Binder variants against a Rhodobacterales N-acetyltransferase domain-containing protein

The target was an N-acetyltransferase domain-containing protein from Rhodobacterales.

Target sequence: MTQTSTHIPTLETDRLILRAPSISDFEPLCAFYDSERARYVGGQMDREKVWRHLALEAGHWNLMGYGRWTLVEKSSEQPCGMVGLWNPEGWPEPEIGWDLFDGFGGKGYATEAALAARSFAYDVLGWQTVISLIAPENHASRSVAQRMGAAQDGVFSHVRFGDVEVWRHMAPADIENGGMEAYA

Starting binder: RKIKFTFKQSLAIFLDGAFEEYDDELARRKAAGGFGPEDEAKFKAEFLEELAKEKVEHRKEWDEENR

Backbone model:
């Protein structure tokens, strides 16, 4: 074995650090999965399931070479969500997903972090498209996708989550040509 | 890796925050009662008017930061 672990790159925006998931994220994730915000990401989970989920976040990076980052607010140094790239078994295509912890809404952080993740997917991974899967009742996440310039591209039926909207992000060329972003 | 945003992306981030705050305040006013369709229309118009001023300021701040 010549490798000890997968290197997870850190991203930085004006207000956020996107860093590798770590065991220190466990308690914030427990609080998130005990909250009403969890209803759109599989519902509430007990601590044992949250631990397994955190391990899955790290494992996705190891197995796929990409994954989700923990968001850290620079001003408070507090973890404020999870955002990134996701394509486990059962997904139709790689997606960008975002979850903010309670208290961090109203600041544009989901859009800021998701734009950073999309930039990484296009500029570093060489992707030419990416989607977001959004539950029909999740109006807040739909608004984020719309503000990023995504357009609905059908519906996908997941064996566990049921029907979800497929929102397709602008291709890299469309972004460079001044395509529409974020006009609700 | 430091991510640099275009102006359109910077504006998208700003608008996300502004509309989330608007939706939260709208929900609070509806829950408090005595807030009918005419009140909601007036609230939206006031928000959009203030938002227009904030967009101008956002552009000025962007231009100064990216001179």
């Amino acid at each position: 074995m010549t490798q000890t672990s997968t290197h997870i790159p850190t991203l930085e925006t004006d207000r956020l650090i996107l860093r590798a998931p770590s065991i220190s994220d466990f308690e914030p994730l427990c609080a998130f999965y005990d909250s009403e915000r969890a209803r759109y990401v599989g519902g509430q989970m007990d601590r044992e399931k949250v631990w397994r989920h955190l391990a899955l976040e790290a494992g996705h990076w190891n197995l796929m070479g990409y994954g989700r980052w923990t968001l850290v607010e620079k001003s408070s140094e507090q973890p404020c969500g999870m955002v990134g790239l996701w394509n486990p078994e059962g997904w139709p295509e790689p997606e960008i997903g975002w979850d903010l912890f309670d208290g961090f809404g109203g600041k544009g952080y989901a859009t800021e972090a998701a734009l950073a993740a999309r930039s990484f997917a296009y500029d570093v991974l060489g992707w030419q498209t990416v989607i977001s899967l959004i539950a029909p009742e999740n109006h807040a996440s739909r608004s984020v996708a719309q503000r990023m310039g995504a357009a609905q591209d059908g519906v996908f039926s997941h064996v566990r989550f049921g029907d979800v909207e497929v929102w397709r992000h602008m291709a890299p060329a469309d972004i460079e040509n001044g395509g529409m972003e974020a006009y609700a | 890796r430091k991510i640099k945003f275009t102006f359109k992306q910077s504006l998208a981030i700003f608008l996300d925050g502004a509309f989330e705050e608007y939706d939260d305040e709208l929900a609070r006013r509806k829950a408090a009662g005595g807030f009918g369709p005419e009140d909601e229309a007036k609230f939206k118009a006031e928000f959009l008017e203030e938002l227009a001023k904030e967009k101008v300021e956002h552009r000025k701040e962007w231009d100064e930061e990216n001179r």

All structures and binding effects here came from computation, not from measurement.

1. As far as binding the target went, K2R was predicted to be neutral. The binder's K2 sat in its N-terminal loop, against target E12 and near the like charge of target K74. Arginine added salt bridges to target E12 and D14, but was still close to K74. Exposed salt bridges often gain little over contact with water, which may be why these made no difference. The starting design remained the running best.

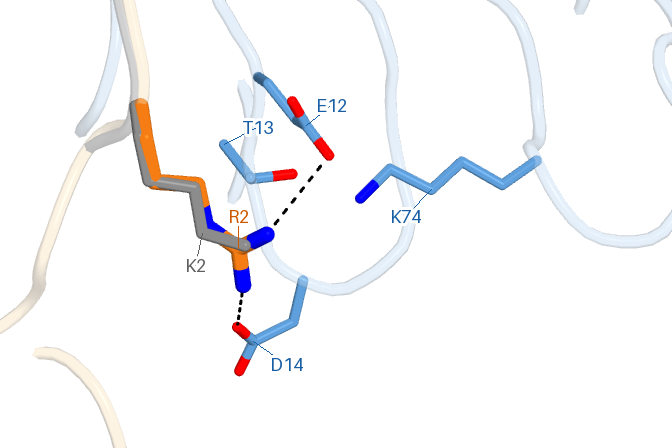
K2R beside target E12, T13, D14 and K74, with the old side chain in gray, the new one in orange and target residues in blue. Each close-up shows one of several predicted models, with close polar atoms joined by dashes; the text follows the consensus of the predictions, so the two can differ.

2. Given F5W, the model expected greatly diminished binding. F5, further along the same binder loop, rested against target T13 and the helical residues E112 and L115. The mutant could not be placed reliably on the target, so there were no new contacts to compare. My guess is that the larger indole did not fit a space that suited a phenyl ring. F5 stayed.

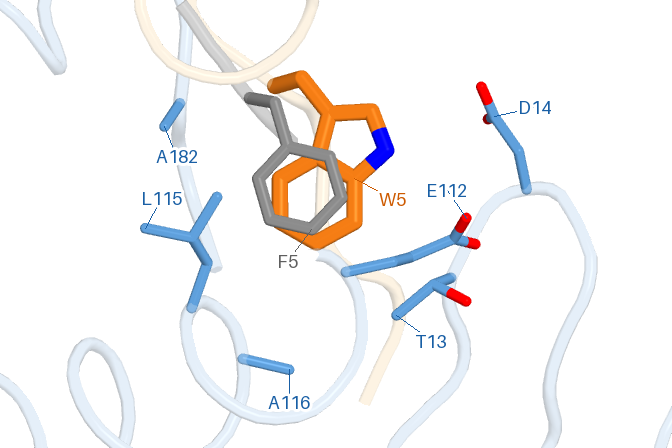
F5W among target T13, E112, L115 and A116.

3. If I had to sum up the prediction for K8H in a word, it'd be worse, and by a wide margin. K8, in the binder's first helix, hydrogen-bonded to the backbone of target G178 and lay against target E181. Histidine gave no dependable bound structure. Its short, rigid ring may have sat poorly beside a target loop that a flexible side chain could accommodate. The change was dropped.

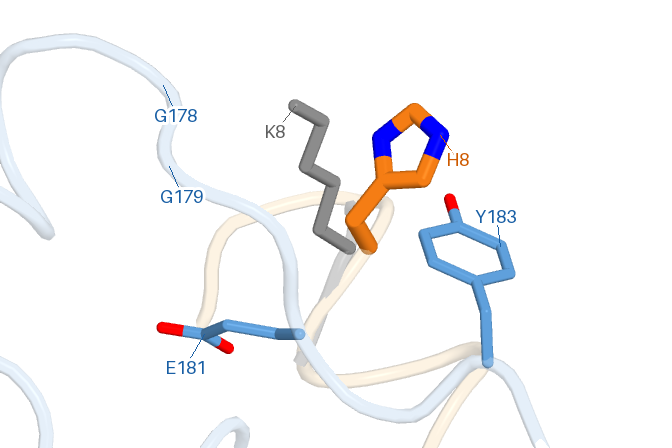
K8H laid onto the earlier design's pose, near target G178, G179, E181 and Y183.

4. Q9N was a large loss for predicted binding. Q9, the next residue in the binder's helix, touched target L115 and E181, and with asparagine the binding arrangement became uncertain. Asparagine keeps the amide but is a methylene shorter and a poorer helix former, so lost reach or a less stable helix could have been responsible. The running best kept Q9.

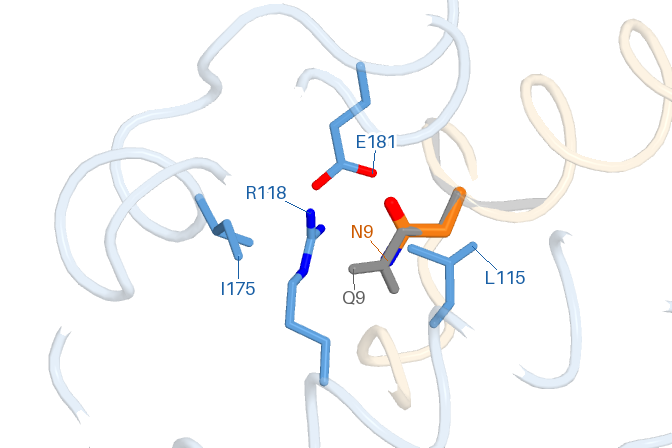
Q9N superimposed on the earlier design's pose, with target L115, R118, I175 and E181.

5. With Q9T, the computed affinity of the binder for the target fell sharply. No trustworthy complex emerged to show what became of glutamine's contacts with target L115 and E181. Threonine is short and branches close to the backbone, which helices tend to disfavor. Together with Q9N, this suggested that polarity alone was not enough, and that glutamine's length or helical preference mattered. Q9 again stayed.

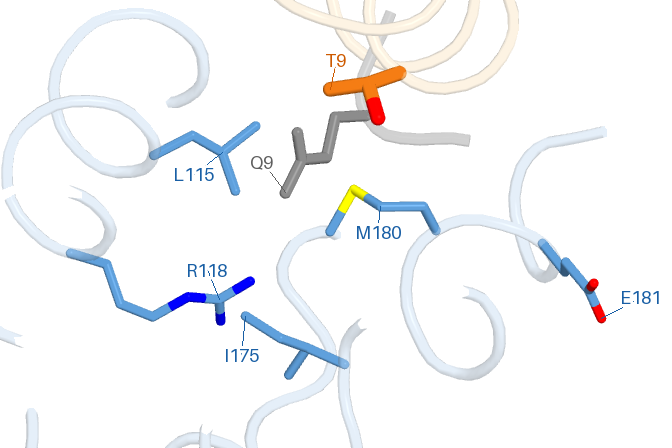
Q9T next to target L115, R118, I175, M180 and E181.

6. Here was the call for K8Q: predicted binding was flat. Glutamine only grazed target G178, giving up lysine's hydrogen bond to that backbone and its contact with target E181. Apparently neither those contacts nor the positive charge was essential. That made the K8H result look more like a problem with histidine than a need for lysine. With nothing gained, K8 was retained.

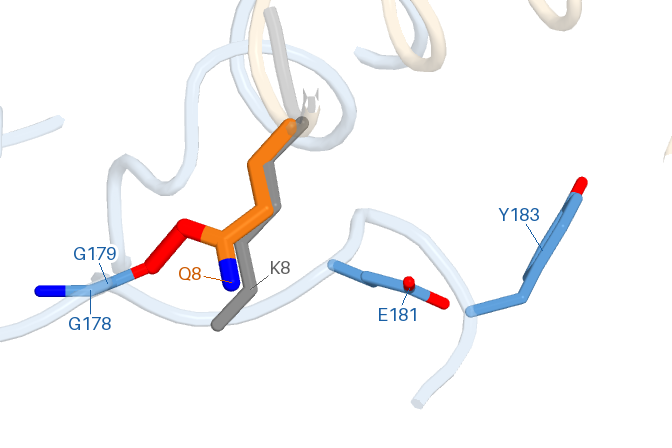
K8Q alongside target G178, G179, E181 and Y183.

7. As far as modelled binding went, R1M was beneficial. The binder's first residue made backbone-to-backbone hydrogen bonds with target T10 and E12 and nestled against target L11 and V124. Methionine kept all of these contacts. The likely difference was chemical: leucine and valine are hydrophobic, and a flexible, uncharged side chain should suit them better than one ending in a charged guanidinium group. This mutant became the running best.

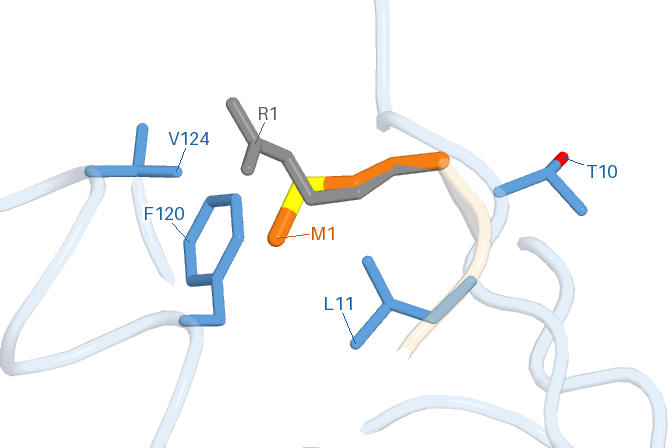
R1M with target T10, L11, F120 and V124.

8. Given M1Y+D16Y, the expectation was for much weaker binding. Besides replacing the methionine beside target L11 and V124, this mutant removed a well-connected aspartate from the binder's first helix. D16 had sat against target G108, hydrogen-bonded to the side chain and backbone of target T111, and formed a salt bridge with target R147. The mutant had no convincing placement. A bulky ring in that polar site was a plausible cause, but the effects of the two changes could not be separated. Neither was kept.

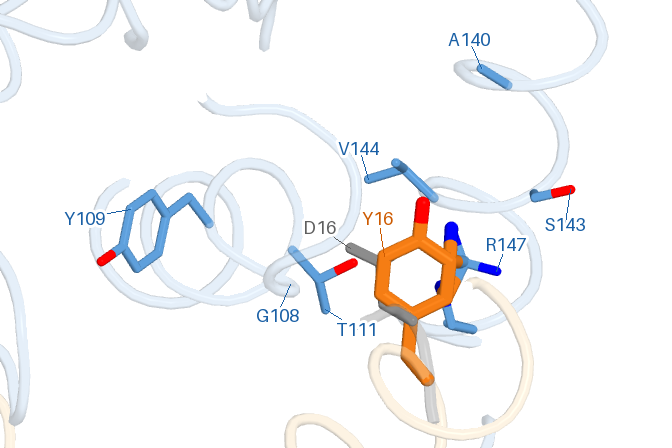
The D16Y change amid target G108, T111, V144 and R147.

9. In a word, the prediction for E21R was better. E21, in the binder's first helix, leaned on G106 in a target loop. Arginine preserved that contact and added a hydrogen bond to the G106 backbone. It can donate to a backbone carbonyl, which a charged glutamate cannot, and that probably contributed to the gain. R21 joined M1 in the running best.

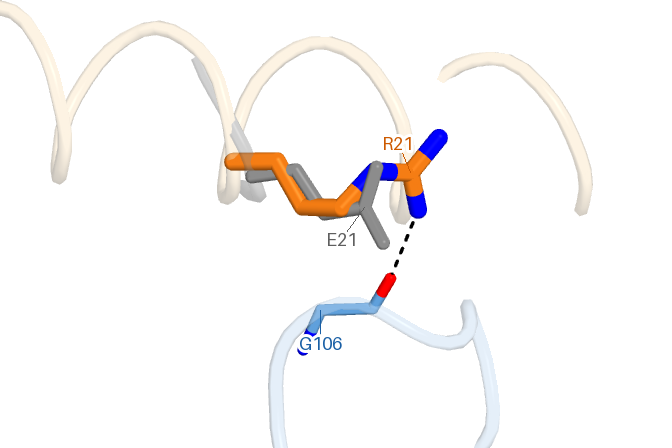
E21R beside target G106.

10. F14L+F19Y was a gain for predicted binding. Both positions were in the binder's first helix. Residue 14 made no consistent contact with the target as either phenylalanine or leucine, while residue 19 lay against target R147 before and after. Tyrosine can pair well with arginine, and leucine might have helped the binder's own fold, but the contacts did not explain the gain and neither change was tested alone. Both were carried forward.

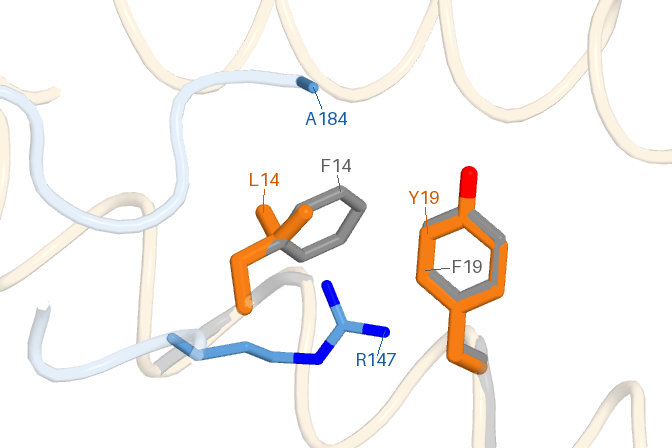
F14L and F19Y, shown with target R147 and A184.

11. With I13H, the binder's predicted affinity fell steeply. I13 projected from the first helix into a patch formed by target G108, T111, E112 and L115. The model could not settle on a bound position for the mutant. Isoleucine presumably covered the nonpolar parts of that patch, where a flat, polar imidazole would fit poorly and be costly to bury. I13 was kept.

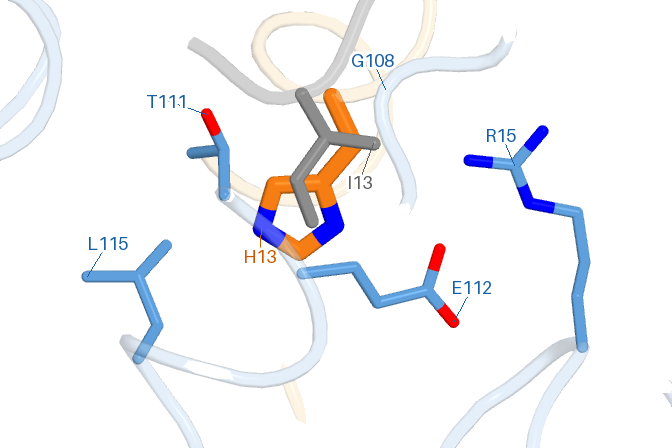
I13H facing target R15, G108, T111, E112 and L115.

12. The call for D16L was that computed binding was far down. In the running best, the binder's D16 no longer showed its salt bridge to target R147, but it still touched target G108 and hydrogen-bonded to the side chain and backbone of target T111. Leucine yielded no reliable complex. It branches much as aspartate does, but its side chain cannot hydrogen-bond, which pointed to the polar contacts with T111 as important. D16 stayed.

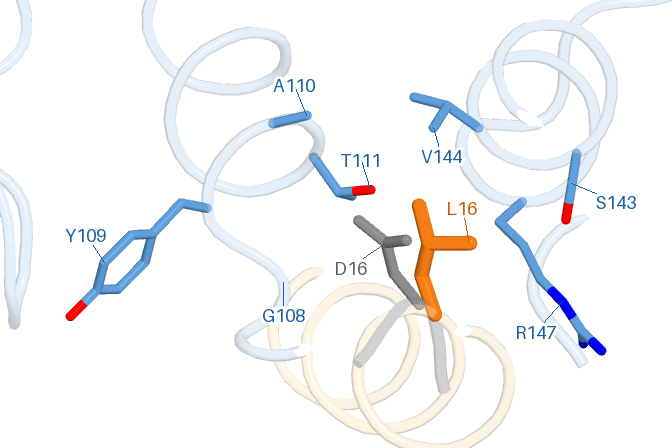
D16L near target G108, A110, T111 and R147.

13. For binding the target, M1V+D16L was predicted to be strongly detrimental. The changes affected both the binder's contact with target L11 and V124 and its hydrogen bonds to target T111, and the bound geometry was again unresolved. Since D16L alone had already caused a large loss, this mutant said little about valine at position 1. The running best was unchanged.

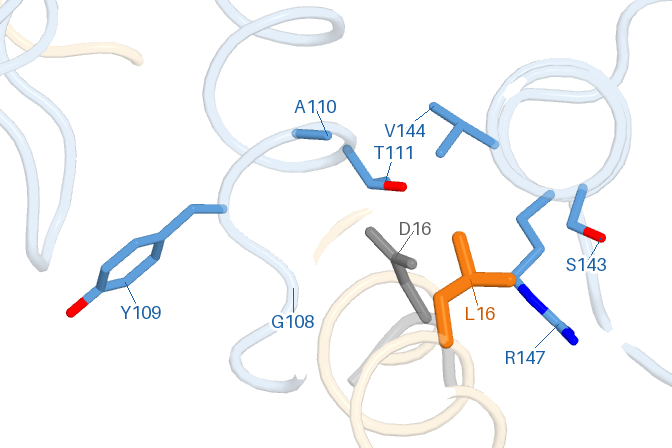
The D16L change of M1V+D16L, overlaid on the earlier design's pose with target G108, T111, V144 and R147.

14. Given F5Y+L15I, the model expected diminished binding. Tyrosine at binder position 5 retained the contacts with target T13, E112 and L115 and added a hydrogen bond to the E112 backbone. Position 15, in the binder's first helix, touched target R147 with either side chain. The N-terminal loop's contacts also shifted: binder M1 picked up target F120, while binder I3 gained target T13 and lost target S119. The hydroxyl may have nudged the loop, or the beta-branched isoleucine may have suited the helix less well, but the contacts did not settle it. Both changes were dropped.

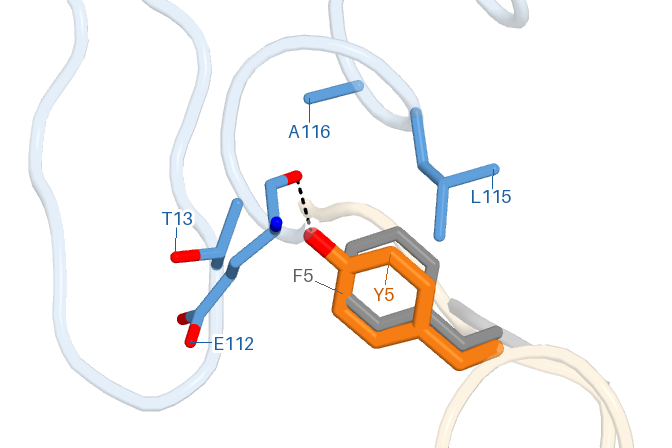
The F5Y change with target T13, E112, L115 and A116.

15. If I had to give K2R one word on this newer background, it'd be neutral, going by the prediction. The binder's K2 now only brushed target E12. Arginine made fuller contact and again formed salt bridges with target E12 and D14, with target K74 nearby. As in the first mutant, that like charge or the cost of shedding water may have cancelled the benefit. K2 remained.

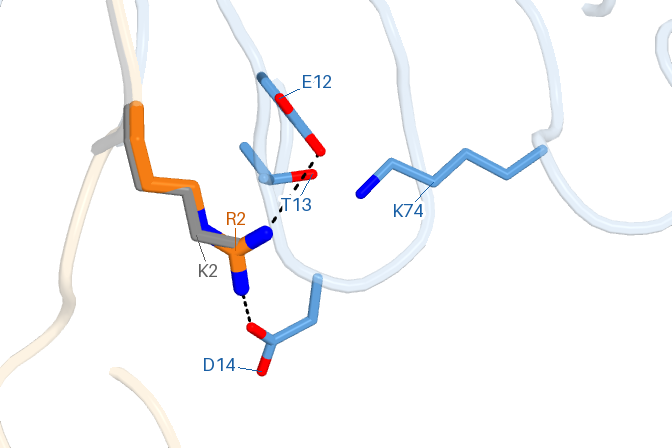
K2R near target E12, T13, D14 and K74.

16. R21D was a heavy loss for modelled binding. The binder's R21 had rested on target G106 and hydrogen-bonded to its backbone, whereas aspartate scarcely reached it. Binder L15 also lost contact with target R147, hinting at an effect further along the helix. Arginine had now outperformed both acidic residues here, consistent with a preference for a long hydrogen-bond donor, though charge could also have mattered. R21 was retained.

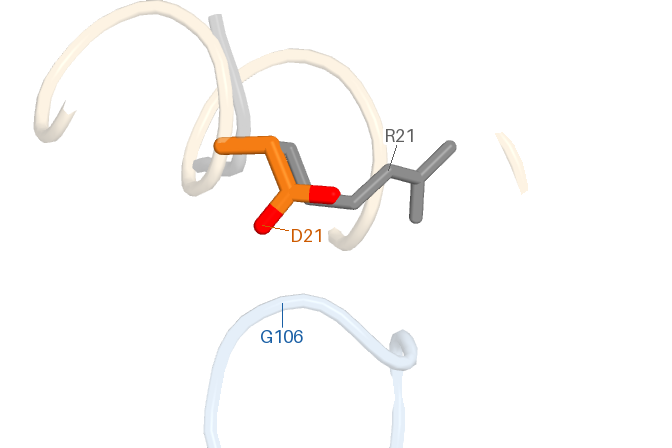
R21D next to target G106.

17. With I13W, the expected affinity for the target dropped a long way. Where the binder's isoleucine had fitted against target G108, T111, E112 and L115, tryptophan left no credible bound structure to inspect. Tryptophan is largely hydrophobic, so the polarity I suspected for I13H was probably not the whole story. Both results fitted a site with room for a compact aliphatic group but not a rigid ring. I13 stayed.

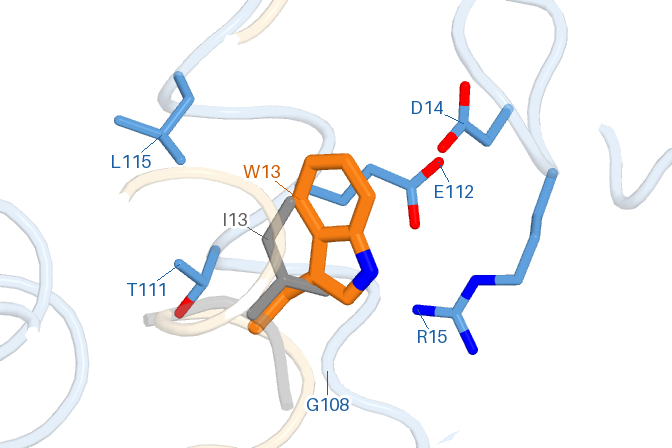
I13W among target R15, G108, T111, E112 and L115.

The best design overall was mutant 10, which carried R1M+F14L+F19Y+E21R and was predicted to bind far better than the start, with a confidently modelled interface.

Final binder: MKIKFTFKQSLAILLDGAYERYDDELARRKAAGGFGPEDEAKFKAEFLEELAKEKVEHRKEWDEENR

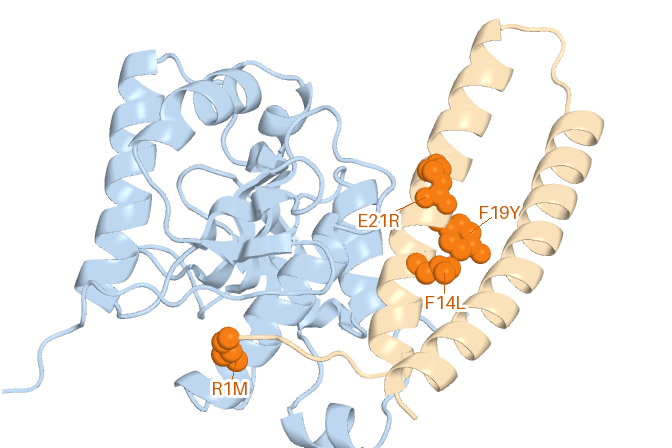
The whole final complex, with the target in pale blue, the binder in pale orange and the side chains that differ from the start as orange spheres.

So what did this target want from a binder? In the binder's N-terminal loop, the predictions favored backbone pairing with target T10 and E12, supported by hydrophobic side chains. Those were methionine at position 1 against target L11 and V124, isoleucine at 3 against target A116 and S119, and phenylalanine at 5 against target T13, E112 and L115.

Along the binder's first helix, they favored glutamine's length at 9, a compact aliphatic residue at 13, aspartate at 16 to hydrogen-bond with target T111, and arginine at 21 to reach the backbone of target G106. Position 8 accepted either lysine or glutamine, both flexible and polar. Leucine at 14 and tyrosine at 19, the latter against target R147, were favored as a pair. Binder E20 formed a salt bridge with target R37 and a hydrogen bond to the G106 backbone, but like I3 it was never varied, so its importance went untested.

The predictions argued against tryptophan at binder position 5, histidine at 8, short side chains at 9, rings at 13, leucine at 16 and acidic residues at 21. Extra salt bridges from position 2 brought no computed benefit, so I would put shape and polarity at the existing contacts ahead of adding charge pairs.